A binder for this site on a DUF433 domain-containing protein from the Terrabacteria group had to satisfy several kinds of chemistry at once. Leucines and isoleucines offered nonpolar surface, but basic loops lay close to an acidic helix residue, so a charge that suited one neighbor could repel the next.

The target sequence was: MPLPWIEKSQPEWNFLVSRPHKWRKQLYIKGTKIPASTVWSGTRTNKLTPEEAAENWDIPLKAVLEAIKYCEQNRDLLKMEALEERHLLEAAGIICEPEDSH

The starting design, a nanobody numbered sequentially along its chain, was: QVQLQESGGGLVQPGGSLRLSCTASESIGSFRIMGWYRQISGKERELVARIFNFDGRIDYSDSVKGRFTITRDNTKNTVYLQMNSLKRGDTAVYYCNAVELDYDGLQQIWGQGTQVTVSS

Computed backbone of the complex, before any changes:
């Protein structure tokens, strides 16, 4: 059975790694399939402290802090990837209504 | 590989409540969308409620707004559907659904379904 995901370490980040993907370039929480933006967006939406977010996703607090910092530094990439994800979901018949659509 | 298991269905009187659970065999933090669909006998499967992981948005169908609530517990790999003020028209098989974007593309994962029957 082929391995679906292979992590690659990043020199700048202790808790974020890259994983192979056709179009997603953002980093993932080390040891998981959770993209950094998921932690960042979910934390903001649910108004969690970083400690609450660490508990919510069962990841180290330092991983949450790195995800937040990384996402703040990479907003343009994350916006582009969110749009691509929305496009793919809509093409599969999963209707998405972002804030500025319609 | 990823499996979803629903539970919590059953027989309930109109006006009653049930809570459905859906437990995943892997971390639900990696899914892009999780939700509940239902199939009323003789009709196509329809959306009930879903959570979008990338922005936290929750969608409810108009027929369940204000009565049903979807929540997640990532530490238990479980999504819940609290169903209040149940009506006979809510009788259906309820299916858990997850959407994942992996290396090979978009994948949809479905549970086997749990029956909810609202009858006096």
């Amino acid at each position: 059975m082929p391995l679906p995901w292979i992590e690659k370490s990043q020199p700048e980040w202790n808790f974020l790694v890259s994983r192979p993907h056709k179009w997603r370039k953002q980093l993932y929480i080390k040891g998981t399939k959770i993209p950094a933006s998921t932690v960042w967006s979910g934390t903001r939406t649910n108004k969690l402290t970083p400690e609450e977010a660490a508990e919510n996703w069962d990841i180290p607090l330092k991983a949450v802090l790195e995800a937040i910092k990384y996402c703040e530094q990479n907003r343009d990439l994350l916006k582009m990837e969110a749009l691509e994800e929305r496009h793919l979901l809509e093409a599969a018949g999963i209707i998405c209504e972002p804030e500025d659509s319609h | 590989q990823v499996q979803l298991q629903e539970s919590g269905g059953g027989l309930v009187q109109p006006g009653g409540s049930l809570r459905l659970s859906c437990t995943a065999s892997e971390s639900i933090g990696s899914f892009r969308i999780m939700g509940w669909y239902r199939q009323i006998s003789g009709k196509e499967r329809e959306l009930v409620a879903r959570i979008f992981n990338f922005d936290g948005r929750i969608d409810y169908s108009d027929s369940v707004k204000g009565r049903f609530t979807i929540t997640r517990d990532n530490t238990k790999n479980t999504v819940y559907l609290q169903m209040n003020s149940l009506k006979r028209g809510d009788t259906a098989v309820y299916y858990c659904n997850a959407v994942e974007l992996d290396y090979d593309g978009l994948q949809q994962i479905w549970g086997q379904g749990t029956q909810v029957t609202v009858s006096s």

All structures and effects on binding here were computed estimates, and none was measured. Each variant was made from the incumbent, the best design up to that point, and compared with it. Mutations always refer to the binder.

The first variant combined S30T in CDR1 with D102G in CDR3. S30 had rested against target K33, while D102 had only grazed target W5 and H21. The pair was predicted to be harmless and was not retained. T30 kept the K33 contact, and the backbones of G102 and binder Y103 formed hydrogen bonds to target H21, with Y103 also bonding to K22. These additions brought no evident net benefit.

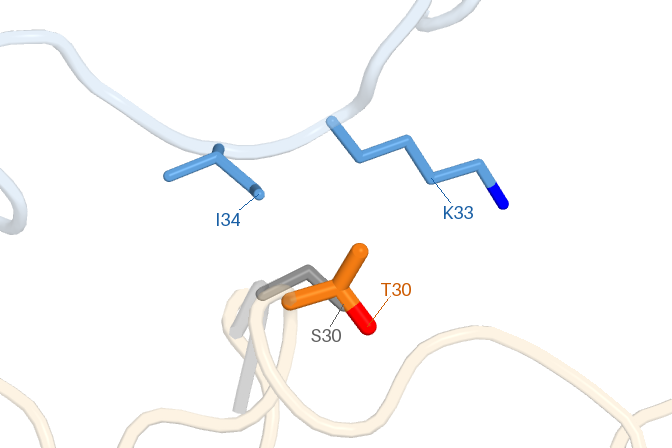
S30T beside target K33 and I34, with the old side chain in gray, the new one in orange and target residues in blue. Dashes in these pictures mark polar contacts in a single prediction; the description keeps to bonds found in a majority of the models.

N53I in CDR2 came with L106V in CDR3. N53 had lain at the edge of target T38, and L106 against target L89. This variant scored above the start and became the incumbent. I53 only brushed target W57, but V106 settled among target L88, L89 and A92. Binder N74, in the framework, gained a hydrogen bond to target N56, while binder I33 left L89. The shorter valine may have fitted the nonpolar helix face better, although neither mutation was tested alone.

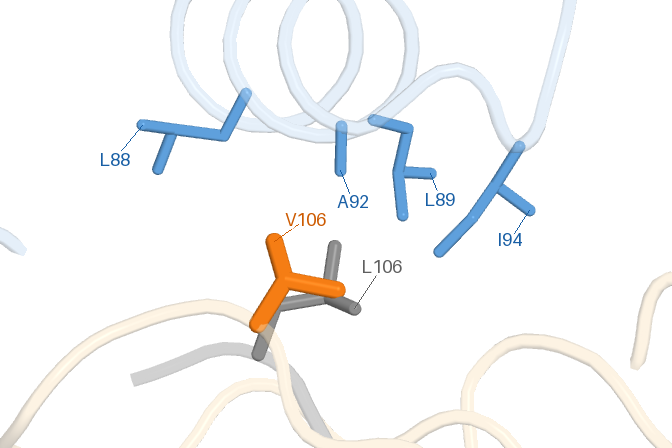
L106V with target L88, L89, A92 and I94.

S30V and D104E changed a serine lying against target K33 and a CDR3 aspartate just within reach of target K22. Together they were predicted to impair binding. Both new residues kept much the same contacts, but the backbone of binder F54 lost its hydrogen bond to target S41. Valine lacks serine's hydroxyl, which may have mattered beside a lysine, but the local contacts gave no clear explanation.

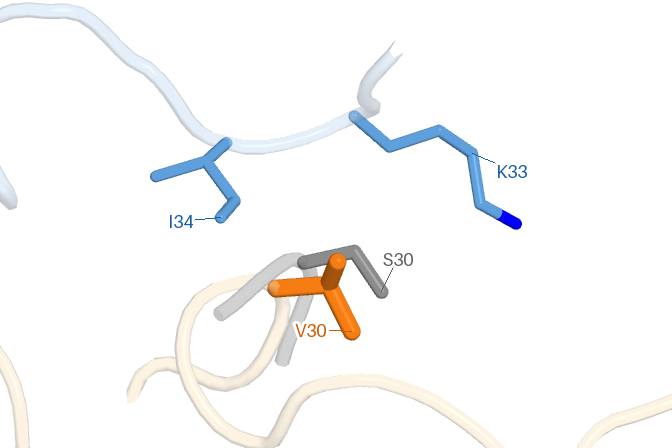
S30V next to target K33 and I34.

In CDR3, V106M and Q108Y replaced the valine touching target L88, L89 and A92 and the glutamine lying on target I94. The variant scored below the incumbent. M106 no longer reached A92, and Y108 only skimmed A92 and I94. Other contacts around target I94 and I95 were reshuffled, with binder V99 losing I94. The larger side chains probably fitted this patch less closely.

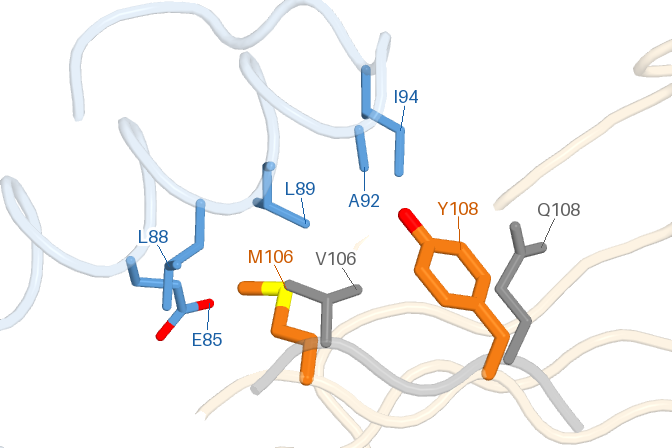
V106M and Q108Y among target E85, L88, L89, A92 and I94.

R32E reversed a charge in CDR1. The arginine had formed a salt bridge with target E85 and a hydrogen bond to target T38, but it also sat near the positive target R24. The score was essentially unchanged, and the incumbent stayed. E32 made a salt bridge with R24 and now faced a like charge in E85. One attraction and one repulsion had apparently been exchanged for their opposites.

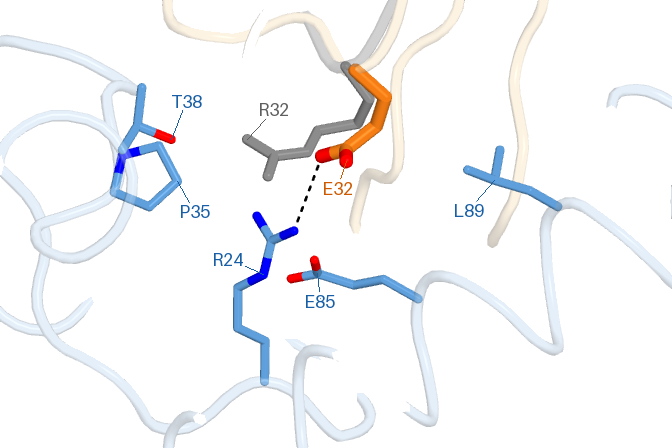
R32E with target R24, P35, T38, E85 and L89.

G29Y in CDR1 was paired with Y103W in CDR3. G29 had been loosely surrounded by target K33, I34, P35, T38 and W57, while Y103 had lain along target P2, P20, H21 and K22. The pair was expected to reduce affinity sharply. Y29 met target T38, N56 and W57 and hydrogen-bonded to N56, but binder N74 lost its own bond there, and binder S30 and F54 lost their respective links to target K33 and S41. W103 made a backbone hydrogen bond with K22 but lacked the tyrosine's packing. Crowding at 29 and a poorer fit at 103 were both plausible causes.

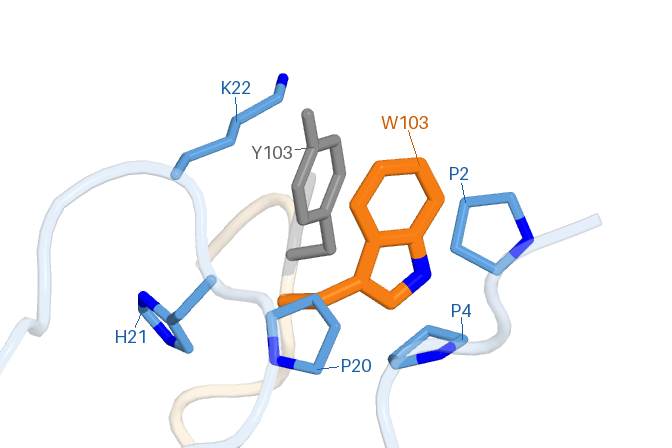
Y103W beside target P2, P4, P20, H21 and K22.

F54A removed a CDR2 ring that had covered target S37, T38 and S41, at a position whose backbone also hydrogen-bonded to S41. This single mutation was predicted to improve binding and was carried forward. A54 touched only T38. Binder D55 came to rest on target T45, and binder R50 and F52 each shifted along the target by a residue, to I95 and C96. A bulky ring may have been awkward against this small, polar stretch of helix, so that removing it let CDR2 sit better.

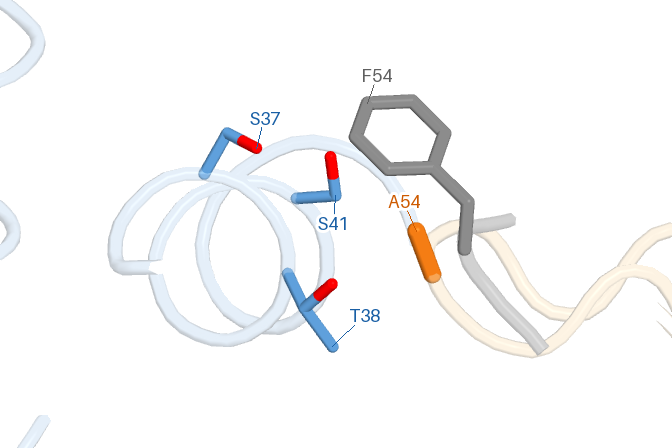
F54A with target S37, T38 and S41.

The CDR3 mutations V99P and D102E altered a valine in contact with target I94 and an aspartate whose backbone bonded to target H21. They were predicted to be harmful. P99 touched target L89 as well as I94, and E102 made a salt bridge with target K33. However, the H21 bond disappeared and binder Y103 came away from target K22. The new salt bridge apparently did not make up for a looser hold on that target loop, and proline may also have strained the base of CDR3.

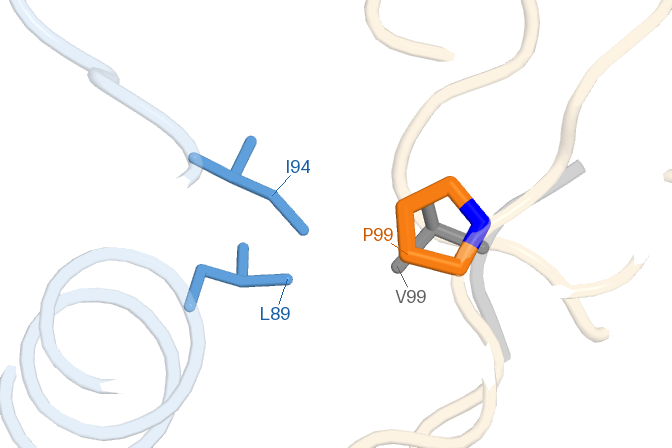
V99P near target L89 and I94.

R32E was then combined with D102P. As before, R32 had engaged target T38 and E85 close to R24, and the D102 backbone had bonded to target H21. The combination was expected to enhance affinity and became the incumbent. E32 again paired with R24 near E85. P102 preserved the H21 bond, and binder Y103 gained a backbone-to-backbone hydrogen bond with target K22. Binder R50 and F52 returned to target I94 and I95, and V106 lost target L89. Since R32E had been neutral on an earlier incumbent, proline may have helped by stiffening CDR3 in a suitable shape, though the two could have acted jointly.

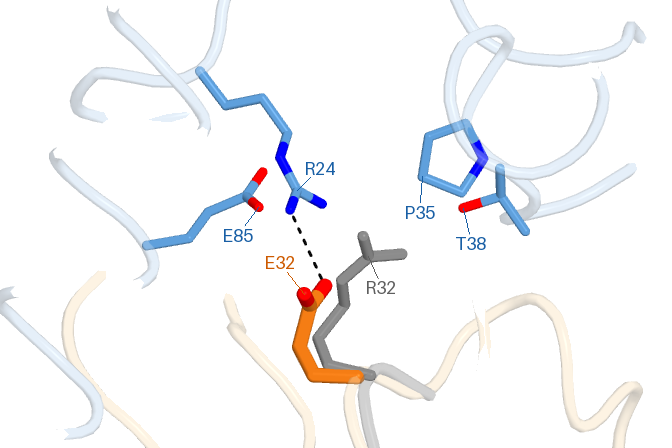
R32E among target R24, P35, T38 and E85.

S30W and P102I replaced the serine against target K33 and the proline bonded through its backbone to target H21. The result scored below the incumbent. Both of those contacts survived, but binder Y103 lost its backbone bond with target K22. Binder L101 moved from target E85 to H21, and V106 left target A92. This rearrangement was consistent with proline holding CDR3 in place, although the bulk of tryptophan could also have been responsible.

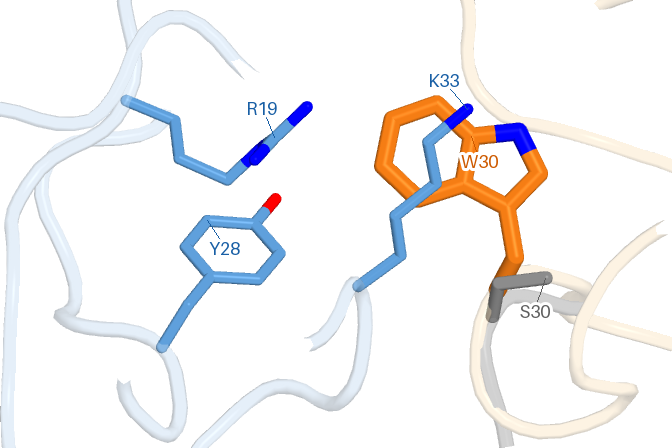
S30W beside target R19, Y28 and K33.

With I53L came Y103T. I53 had made only slight contact with target W57, whereas Y103 had spanned target P20, H21 and K22 and shared a backbone hydrogen bond with K22. The variant was predicted to impair binding severely. L53 remained peripheral, near target T38. T103 touched H21 and bonded to the K22 backbone but no longer lay against P20 or K22. As with tryptophan, tyrosine's broad fit to the loop was lost, making this the likelier cause.

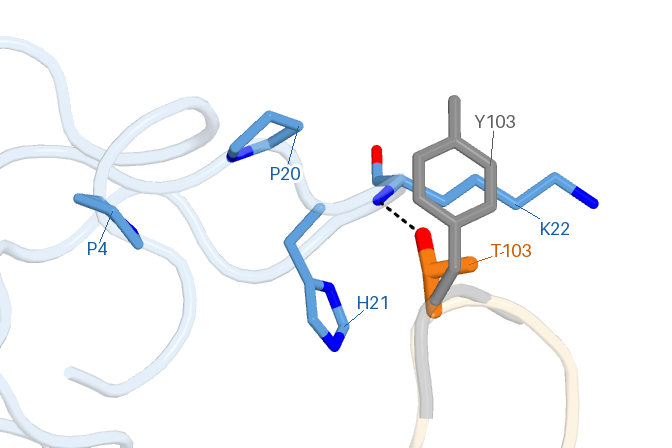
Y103T with target P4, P20, H21 and K22.

D104E was next tried alone, at an aspartate that by now lay against target K22 and formed a salt bridge with it. It was predicted to be harmless and was not adopted. E104 kept both interactions, presumably because a flexible lysine can accommodate either length of acid. This cast more suspicion on S30V in the earlier pairing, though the incumbent had since changed.

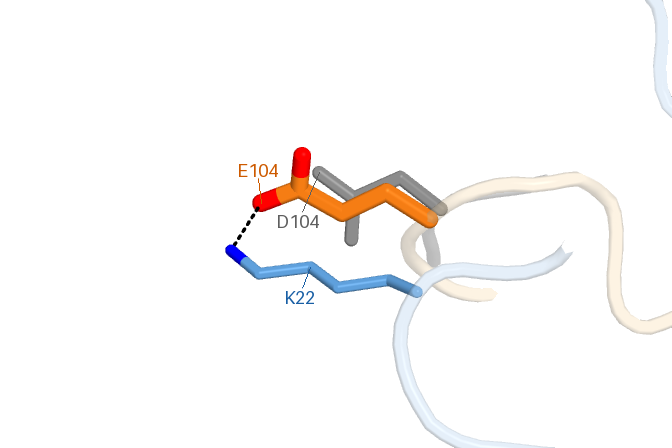
D104E beside target K22.

V99Y and L101Q changed the CDR3 valine on target I94 and the leucine touching target W23 and E85. This variant scored far below the incumbent. Y99 still met I94, while Q101 touched target W23 and L88 and made backbone hydrogen bonds with target H21 and R24. Yet binder P102 lost its bond to H21, Y103 lost its packing against target K22, and Q108 left I94. A large ring at 99, a polar amide at 101, or both probably displaced CDR3.

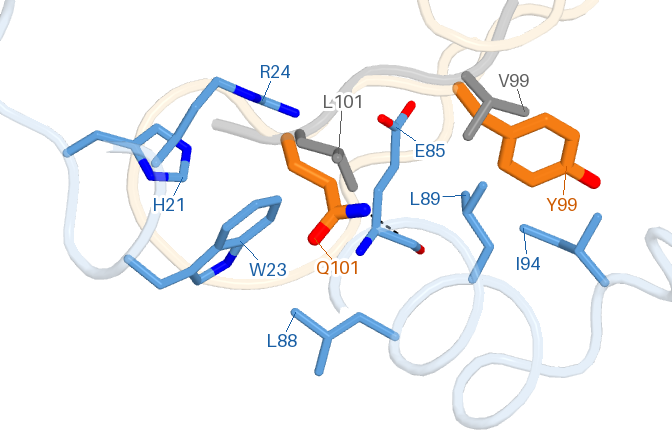
L101Q and V99Y among target H21, W23, R24, E85, L88, L89 and I94.

F31L and D55N involved a CDR1 residue with no consistent target contact and a CDR2 aspartate resting on target T45. The pair scored level with the incumbent, which was kept. L31 also stayed clear of the target, and N55 only grazed target S41, T45 and N46. Neither the ring at 31 nor the charge at 55 seemed essential.

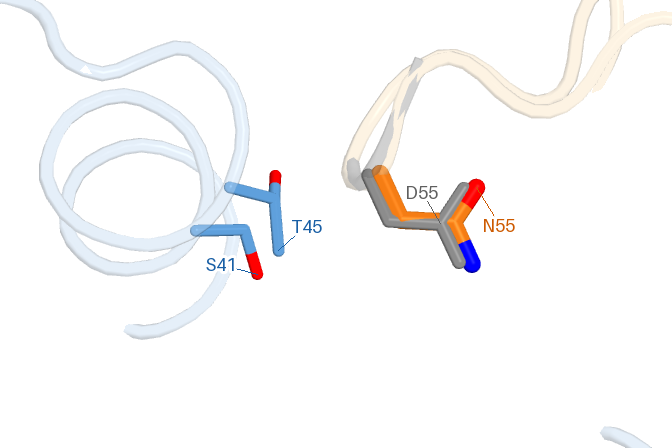
D55N near target S41 and T45.

A54F and L101F put rings in place of the alanine on target T38 and the leucine on target W23 and E85. They were expected to reduce affinity. F54 regained its former contacts with target S37 and S41. F101 extended to target L88 and L89, while binder V106 lost L88 and A92. Restoring F54 undid a mutation predicted to be helpful, so it may explain the decline, and F101 may have added to it by crowding V106.

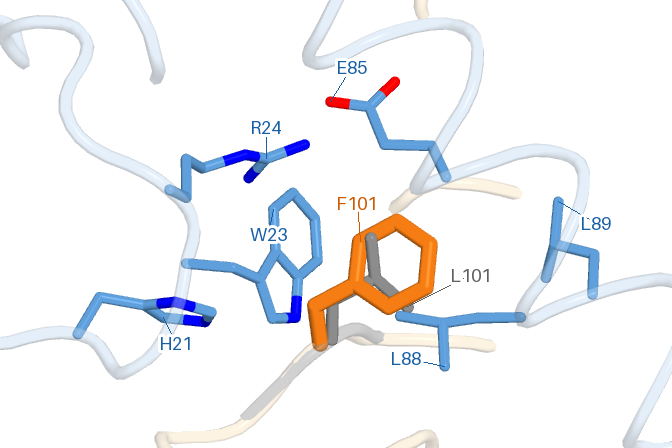
L101F with target H21, W23, R24, E85, L88 and L89.

E26Q neutralized a CDR1 glutamate that had formed a salt bridge with target K33. No appreciable change in binding was predicted, and the incumbent stood. Q26 kept only a faint contact with K33. The salt bridge was probably worth little, as is common when charged groups can be solvated by water instead.

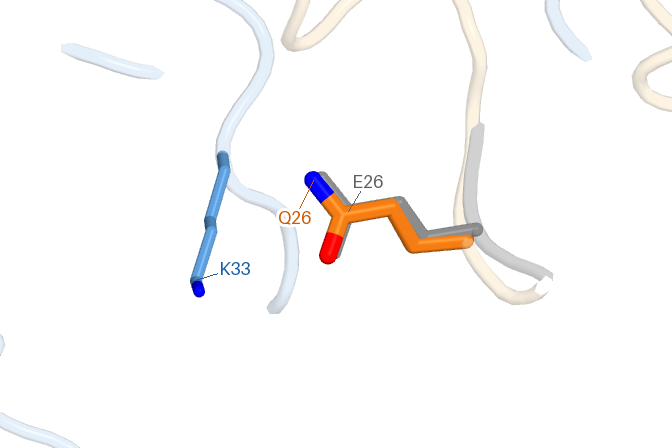
E26Q next to target K33.

E26L and G29Q changed the same glutamate paired with target K33 and the glycine loosely bordered by target K33, I34, P35, T38 and W57. The pair was predicted to be very harmful. L26 made no lasting contact. Q29 pressed against I34 and W57 and hydrogen-bonded to the W57 backbone, while binder N74 lost its contacts with target N56 and W57. Because removing the charge at 26 had been tolerated, G29Q was the likelier cause. Like tyrosine, glutamine appeared to displace N74.

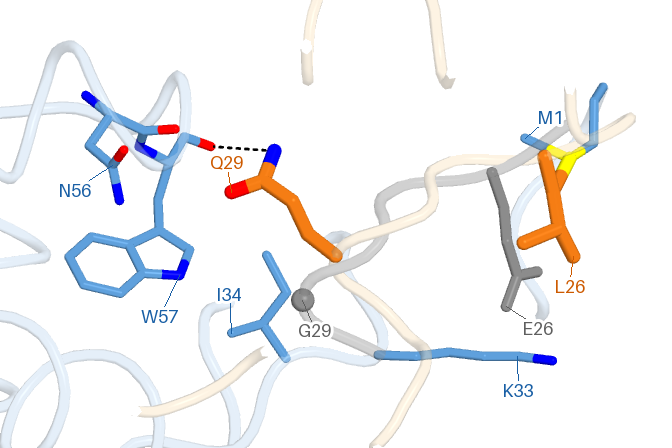
G29Q and E26L with target M1, K33, I34, N56 and W57.

The best design overall carried R32E, N53I, F54A, D102P and L106V. It scored far above the start, and its interface was predicted with confidence.

Its sequence was: QVQLQESGGGLVQPGGSLRLSCTASESIGSFEIMGWYRQISGKERELVARIFIADGRIDYSDSVKGRFTITRDNTKNTVYLQMNSLKRGDTAVYYCNAVELPYDGVQQIWGQGTQVTVSS

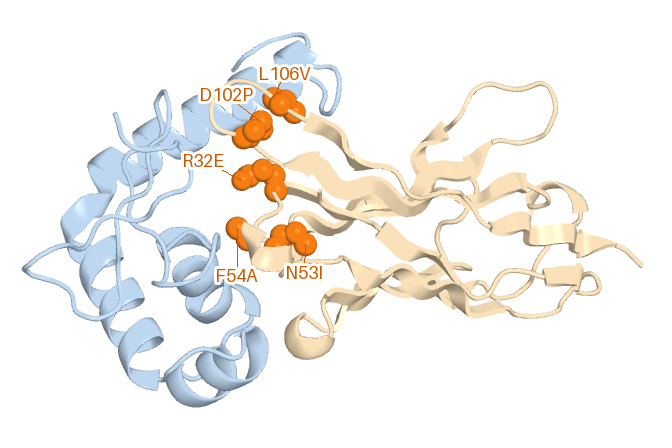
The final complex, with the target in pale blue, the binder in pale orange and the side chains that differ from the start as orange spheres.

The predictions favored a CDR3 that followed the target loop from P20 to K22, with proline at binder 102, tyrosine at 103 and either acid at 104. They also favored modest aliphatic side chains on the nonpolar surface: binder L101 against target W23, V99 against I94, and V106 against L88 and A92. Most of these preferences came from paired mutations and so remained tentative. The best-isolated one was for alanine over phenylalanine at binder 54, beside target T38.

Elsewhere, the predictions favored glycine at binder 29, leaving framework N74 on target N56 and W57, and a small hydroxyl-bearing residue at 30. Charge appeared less decisive, since binder 32 tolerated either sign between target R24 and E85, and the salt bridge from 26 was dispensable. The changes to avoid were added bulk at binder 29, 54, 99 or 106, replacement of Y103, and new contacts that came at the cost of the hold on target H21 and K22.